# Binding a GrpB family protein with a small helical binder

This site on a GrpB family protein mixes hydrophobic helix surfaces with charges of both signs. A binder has to cover the nonpolar parts while finding partners for the charged groups it takes out of water. All structures and outcomes here are computed, and none has been measured.

Target: MTNEWFDKPGGEPVELKEADPLWPLVAAEWSNRIQSAIVPTVARIEHVGSTSIPDLIAKPVLDLQVSVPDINDESAYRPGLESLGLVLRQREPDHRFFRPPAGEPRVVHIHVCEEGSAWEHDVLRFREKLRADPNLAAEYATLKSGLADRYSTDRLSYNNGKAQFISRVIAGE

Starting binder: DDAERRLRDFLFDQAREMRRAGFSPEEMVRRLGRLFRMGGFDFFDDDEDDDEAAYVDFVDRFVAEVVASEMRSMLE

In silico complex, binder last:
Amino acid sequence: MTNEWFDKPGGEPVELKEADPLWPLVAAEWSNRIQSAIVPTVARIEHVGSTSIPDLIAKPVLDLQVSVPDINDESAYRPGLESLGLVLRQREPDHRFFRPPAGEPRVVHIHVCEEGSAWEHDVLRFREKLRADPNLAAEYATLKSGLADRYSTDRLSYNNGKAQFISRVIAGE
Amino acid sequence: DDAERRLRDFLFDQAREMRRAGFSPEEMVRRLGRLFRMGGFDFFDDDEDDDEAAYVDFVDRFVAEVVASEMRSMLE
């Protein structure tokens, strides 16, 4: 399956925000809405990404991971997610990306993966490592701020710096 | 340019480690692409939506090129 994009581009200024204690509560509300919207599909729904890490600065966009039994059975989750006003933005073999339509605020990103997959493992391992080690989380915060300052117009360099950190964290014991 | 060179160096180092660990070329491409997708979770995608699809496509092709090059150089 090739990478496919299904939605027109739109843009908003990005701003990193101090950790907001409401982020976990809003993520829980989205999890409940998603769970209800995709019945009868049974899915593991997890708050992931930078907003899921205590005290970590982040773009105020919640990342939720929805682990389903068979990612290729899109009928099991796509209509439910679309009923919440989300659109399928990207389709990859091991990942589906949903978000609000172009022109609407980017308040949530939904990542569908297959239960037990390498995608699920790596995302949760990264989160758990940062949750377990405040010094590591602080290192990531410093890295993100420095990359944003140095590479504000260079997406490739910005993402490369984060990818190197993510790779190291996932590989570490 | 410098950004592309640094990315190439990182990807070659990672691809070499994965090859030594026995990953197939297809697995290497998927794992490297996943790192970049994870880095984009809190990326500035909204302010660059016009270029987002092109960026993702560039990264995917760049990763595939690096993996293919590493497989060709394995005889060394």

The 76-residue binder has three helices, with an acidic loop between the second and third. Each design is built from the best so far, called the reference, and compared with it. Substitutions are always in the binder, and the partners they touch belong to the target.

## The acidic loop and helix 1

The first design makes D50→E at a loop position with no stable target contact. The substitution is predicted to be harmless, without displacing the reference. Glutamate keeps the charge and likewise finds no partner.

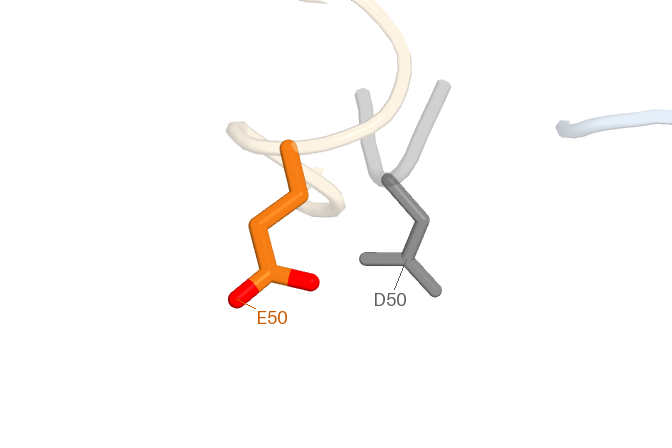
D50→E with the old binder overlaid on the new pose, old side chain gray and new orange; target residues, blue elsewhere, are too distant to appear. In every panel, a dashed line is a polar contact in that particular model; the discussion ignores those that don't recur across predictions.

In A3→M/L7→Q, on helix 1, the alanine only grazes the target, while the leucine rests against target L156 and N160. This design comes out behind in the prediction. M3 reaches Y151, but Q7 keeps only N160, suggesting that a polar amide covers L156 poorly.

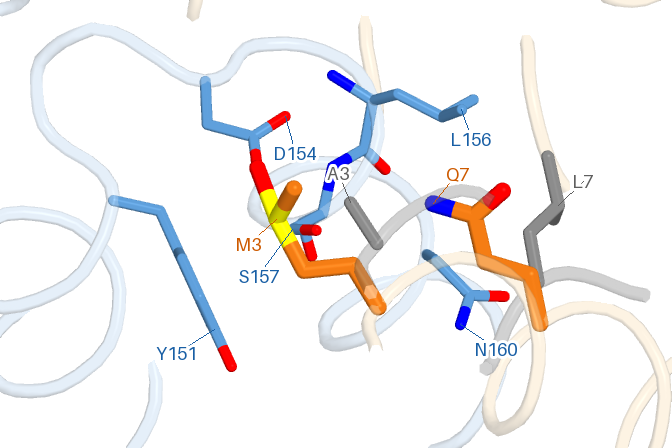
A3→M/L7→Q near target Y151, L156 and N160.

Further along the helix, F10→L/Q14→Y replaces a ring lying on target A163, Q164 and S167 and an amide hydrogen-bonded to S167. The pair is predicted to be harmful. No reliable pose emerges, so contacts cannot explain the result.

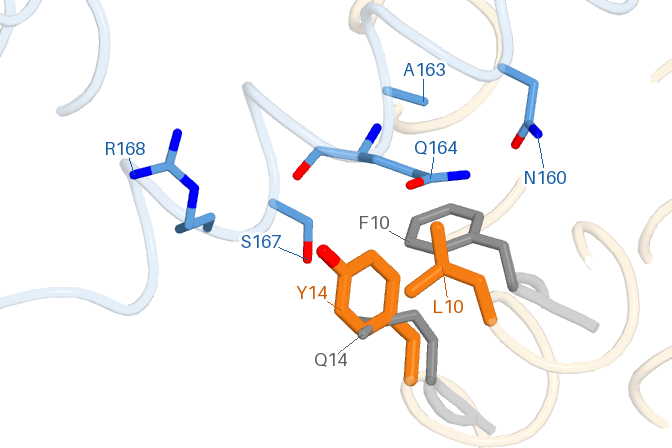
F10→L/Q14→Y overlaid on the reference pose, near target A163, Q164 and S167.

## The hydrophobic face and the loop

L35→A/D46→E/Y55→R alters three regions. Binder L35, in helix 2, touches target I166 and S167; loop D46 pairs with R106 beside E12; and Y55, in helix 3, covers R155, L156 and N159. The design falls far behind in the prediction and cannot be placed with confidence. Lost hydrophobic bulk is a plausible cause, although no substitution is isolated.

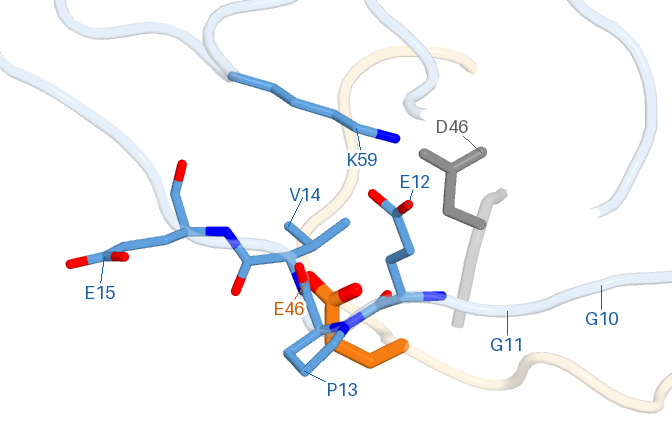
D46→E overlaid on the reference pose, near target G11, E12 and K59.

L35→I/D50→N reshapes the same leucine and neutralizes the unpartnered aspartate. This is predicted to be harmless, and the reference stays. I35 retains target I166 and S167 and adds A163, while N50 brushes R89. Either branched hydrophobic side chain appears to fit position 35.

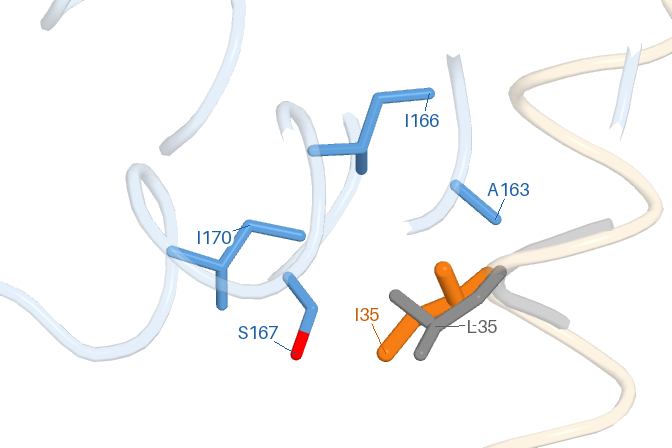
L35→I beside target A163, I166 and S167.

F10→V/D46→E/F58→L revisits the helix 1 ring and the loop's partner for target R106, and changes a helix 3 ring that touches L156. The combination is predicted to be harmful. L58 keeps its contact, but V10 leaves A163 and S167, and E46 touches R106 without a salt bridge. Either loss could matter.

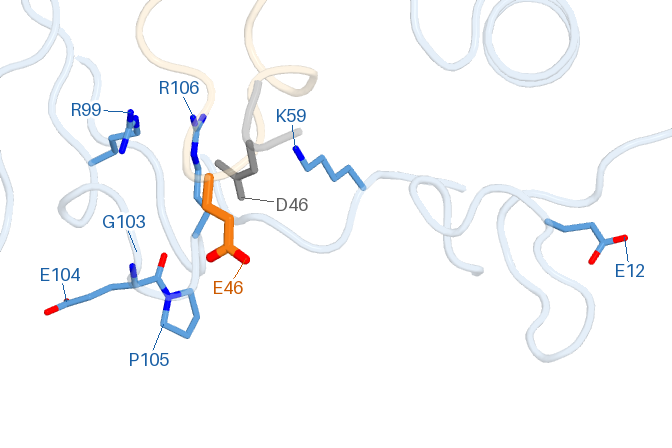
D46→E near target E12, K59 and R106.

F43→P replaces a loop ring lying against target R155 and Y158. It comes out ahead in the prediction and becomes the reference. The pose shifts, and the backbone of P43 hydrogen-bonds to target K59. Proline restricts backbone rotation, so it may favor a loop shape that suits this surface.

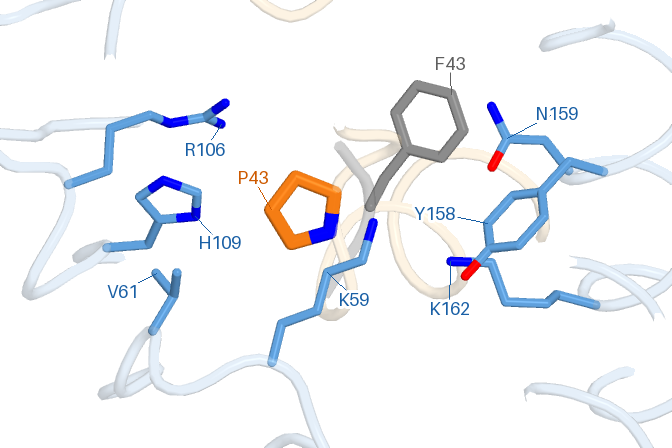
F43→P among target K59, V61, R106 and Y158.

## Helix 3 and the flanking contacts

D51→E/A53→R/S69→E changes three helix 3 residues, of which only A53 has a steady partner, target W5. The design is predicted to be very harmful. E51 reaches target R155, and R53 stays on W5 but approaches the like-charged R89. Binder F10, R34 and L35 also lose contacts, suggesting a wider disturbance.

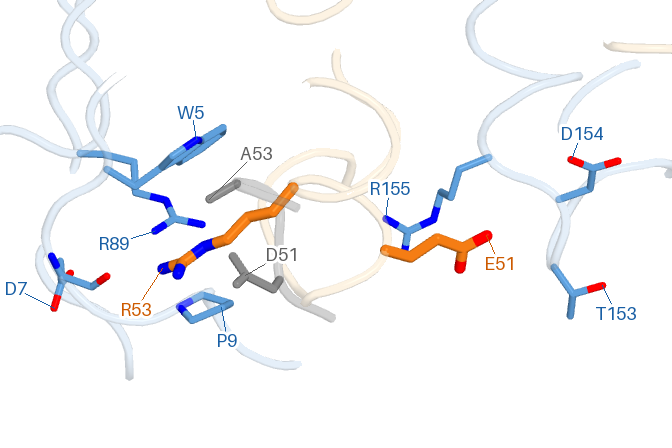
D51→E/A53→R near target W5, R89 and R155.

In R6→Y/R34→L/D49→S, the original R6 hydrogen-bonds to target S157, and D49 skims P9 through G11. R34, on helix 2, forms salt bridges with target D94 and D122. The prediction puts this design far behind, with no dependable pose. Leaving two acids without their arginine could be costly, but the other substitutions may contribute.

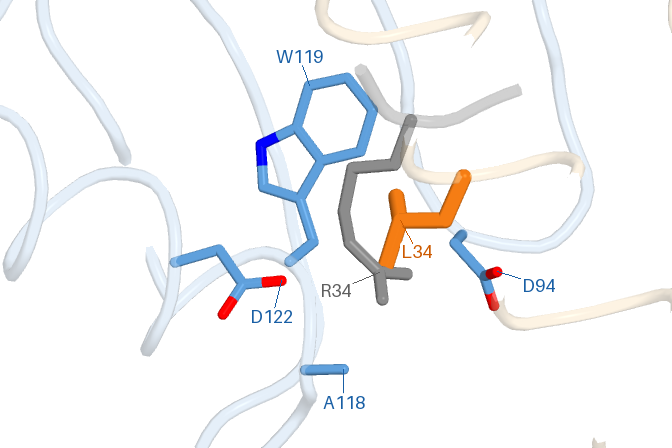
R34→L with target D94, W119 and D122.

D60→N removes the charge from a helix 3 residue hydrogen-bonded to target N3. It is predicted to be harmful. N60 bonds to E92 instead, and binder A53 and V56 leave W5, so the aspartate may help hold the target's N-terminal segment in place.

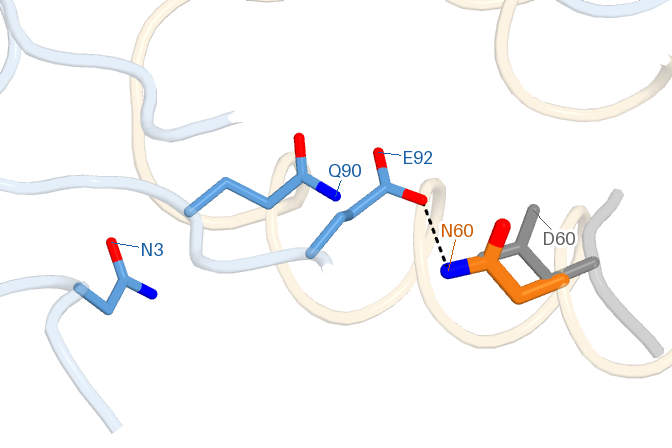
D60→N near target N3, Q90 and E92.

Back on helix 1, L7→I changes the branching of a side chain touching target L156 and N160. It comes out far behind in the prediction. Both contacts survive, but the pose shifts and binder F10, R34 and L35 lose some packing. Branching nearer the backbone may alter how the helices sit on the target.

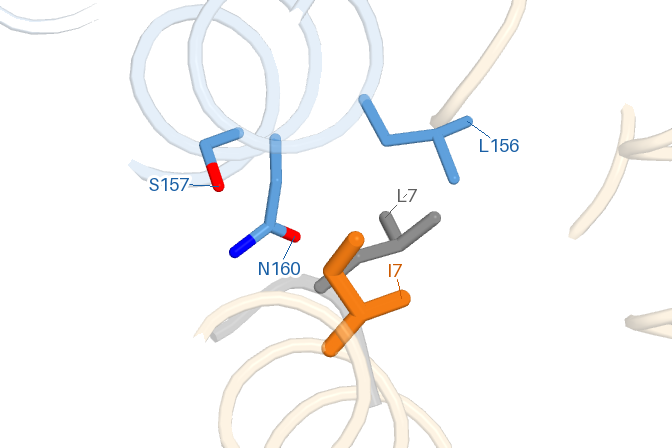
L7→I beside target L156, S157 and N160.

D51→E/A53→R again changes the free aspartate and the alanine on target W5, this time keeping S69. The pair is predicted to be very harmful, so the earlier setback does not require S69→E. E51 forms a salt bridge with R155 and R53 still touches W5; these local contacts do not explain the loss.

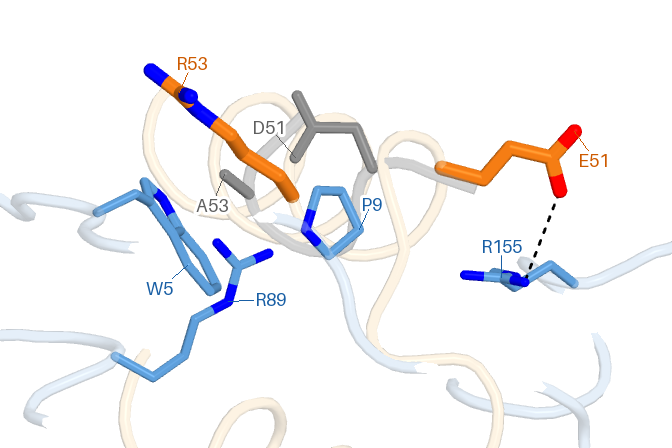
D51→E/A53→R with target W5, P9, R89 and R155.

## Helix 2 and the target's N-terminus

In A3→P/G39→A/D50→E, A3 and D50 make only glancing contacts, while G39 in helix 2 has a backbone hydrogen bond to target K162. The design is predicted to be helpful, and all three substitutions enter the reference. In a shifted pose, A39 keeps that bond and packs against N159, K162 and A163, while P3 and E50 gain no partners. The added methyl group may fill a small gap, though its effect is not isolated.

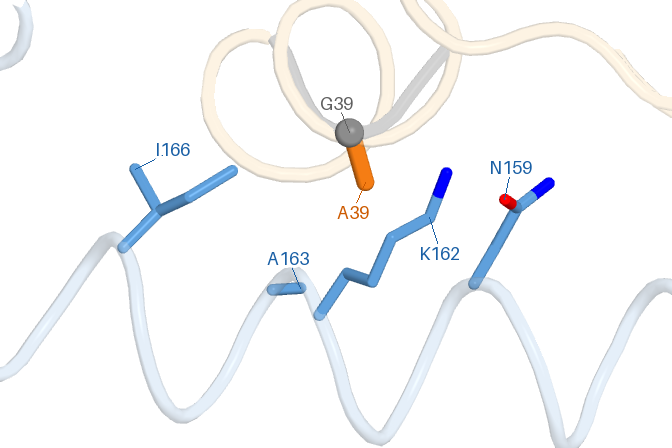
G39→A against target N159, K162 and A163.

G33→V/A64→E changes positions in helices 2 and 3 that lack lasting target contacts. The pair comes out ahead in the prediction and is carried forward. V33 packs against target M1, E64 hydrogen-bonds to the M1 backbone, and binder A53 and V56 regain W5. Together the substitutions appear to secure the target's N-terminus.

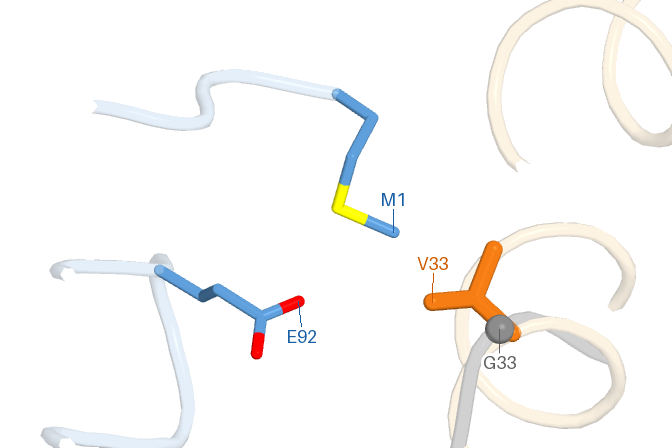
G33→V near target M1 and E92.

## The charged rim and helix 3

D47→G/A53→E/Y55→E replaces a loop acid paired with target R155, the alanine on W5, and the tyrosine covering R155, L156 and N159. It is predicted to be very harmful. G47 and E53 scarcely reach the target, and E55 bonds to R155 and N159 but leaves L156. A new salt bridge apparently cannot repay the combined losses.

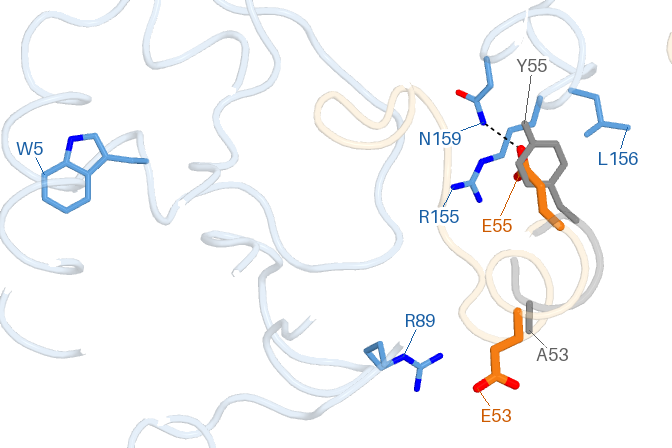
A53→E/Y55→E near target W5, R89, R155 and L156.

In R6→E/D46→T/V56→I, the old residues respectively hydrogen-bond to target S157, brush S152 and rest on W5. The design comes out behind in the prediction. T46 gains a backbone bond to R106, but E6 loses S157 and I56 moves to Q90. Those lost contacts may outweigh the gain.

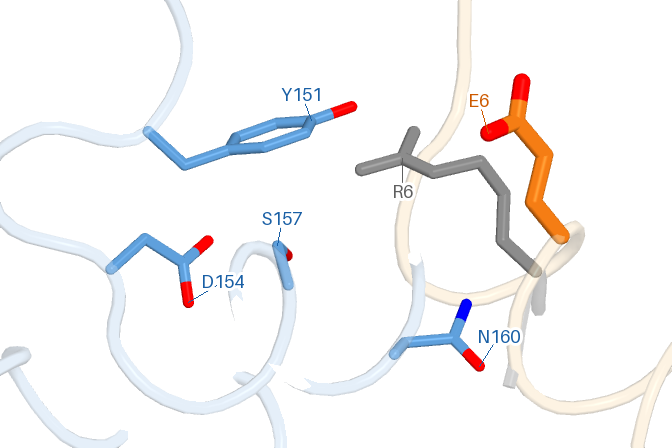
R6→E near target Y151, D154 and S157.

A53→R alone lengthens the side chain on target W5. It is predicted to be harmless but is not retained. R53 still touches W5, plausibly through its hydrocarbon stem. This points to D51→E, or the pairing, in the earlier losses, although the reference has since changed.

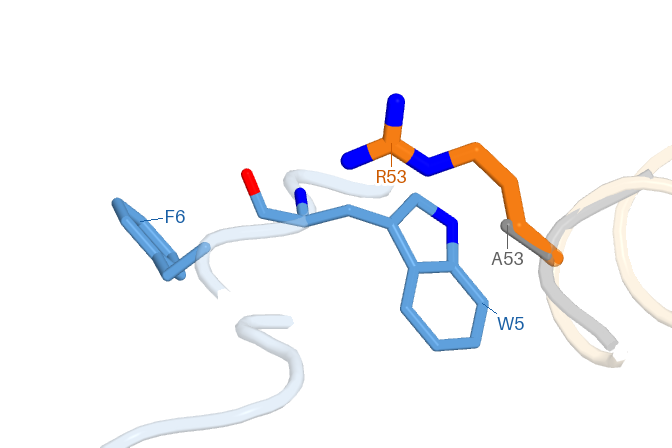
A53→R beside target W5 and F6.

E4→D/D45→E/Y55→A changes a helix 1 acid grazing target L156, a loop acid paired with K59, and the tyrosine on R155, L156 and N159. The prediction leaves it far behind. D4 has no stable partner, E45 loses the salt bridge, and A55 keeps only R155. Both acid length and ring size may matter.

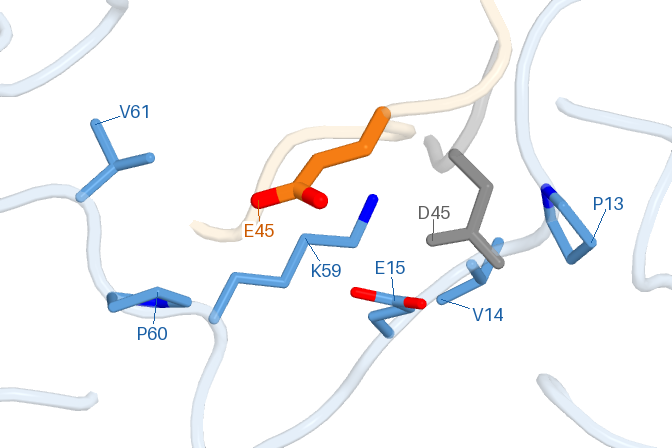
D45→E near target P13, E15 and K59.

## What the target asks of a binder

The best design carries A3→P/G33→V/G39→A/F43→P/D50→E/A64→E. It comes out far ahead of the start in the prediction, with a confidently modelled interface.

Final binder: DDPERRLRDFLFDQAREMRRAGFSPEEMVRRLVRLFRMAGFDPFDDDEDEDEAAYVDFVDRFVEEVVASEMRSMLE

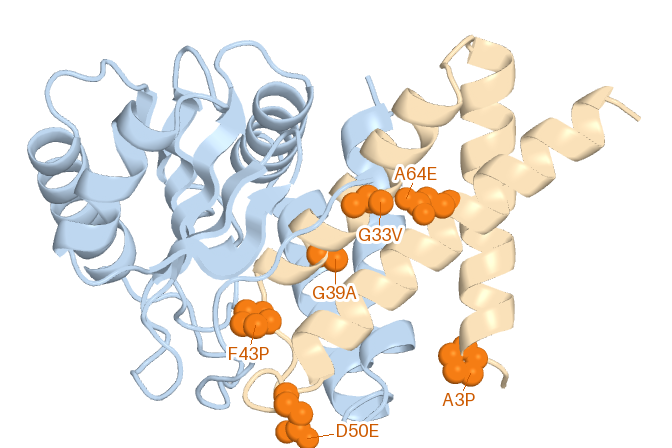
The final complex, with the target pale blue, the binder pale orange and the side chains that differ from the start as orange spheres.

The predictions favor a hydrophobic face built from binder L7, F10, L35, F36, M38 and Y55, lying largely against the target stretch from R155 to I170. Around it, binder R34 and R37 meet target acids, while D42, D45, D47 and E52 meet target K144, K59, R155 and R89, respectively.

Single substitutions support proline at binder position 43, leucine over isoleucine at 7, and aspartate over asparagine at 60. Grouped substitutions support a small alanine at 39, and valine at 33 with glutamate at 64 to hold target M1. Isoleucine at 35 and arginine alone at 53 appear tolerated, and position 50 seems permissive.

The predictions disfavor D51→E/A53→R, as well as the combinations that remove F10, R34 or Y55, though none of those three residues is changed alone. Preserve the central packing, extend contacts at its edges, and do not assume that a similar side chain or an extra salt bridge will improve predicted binding.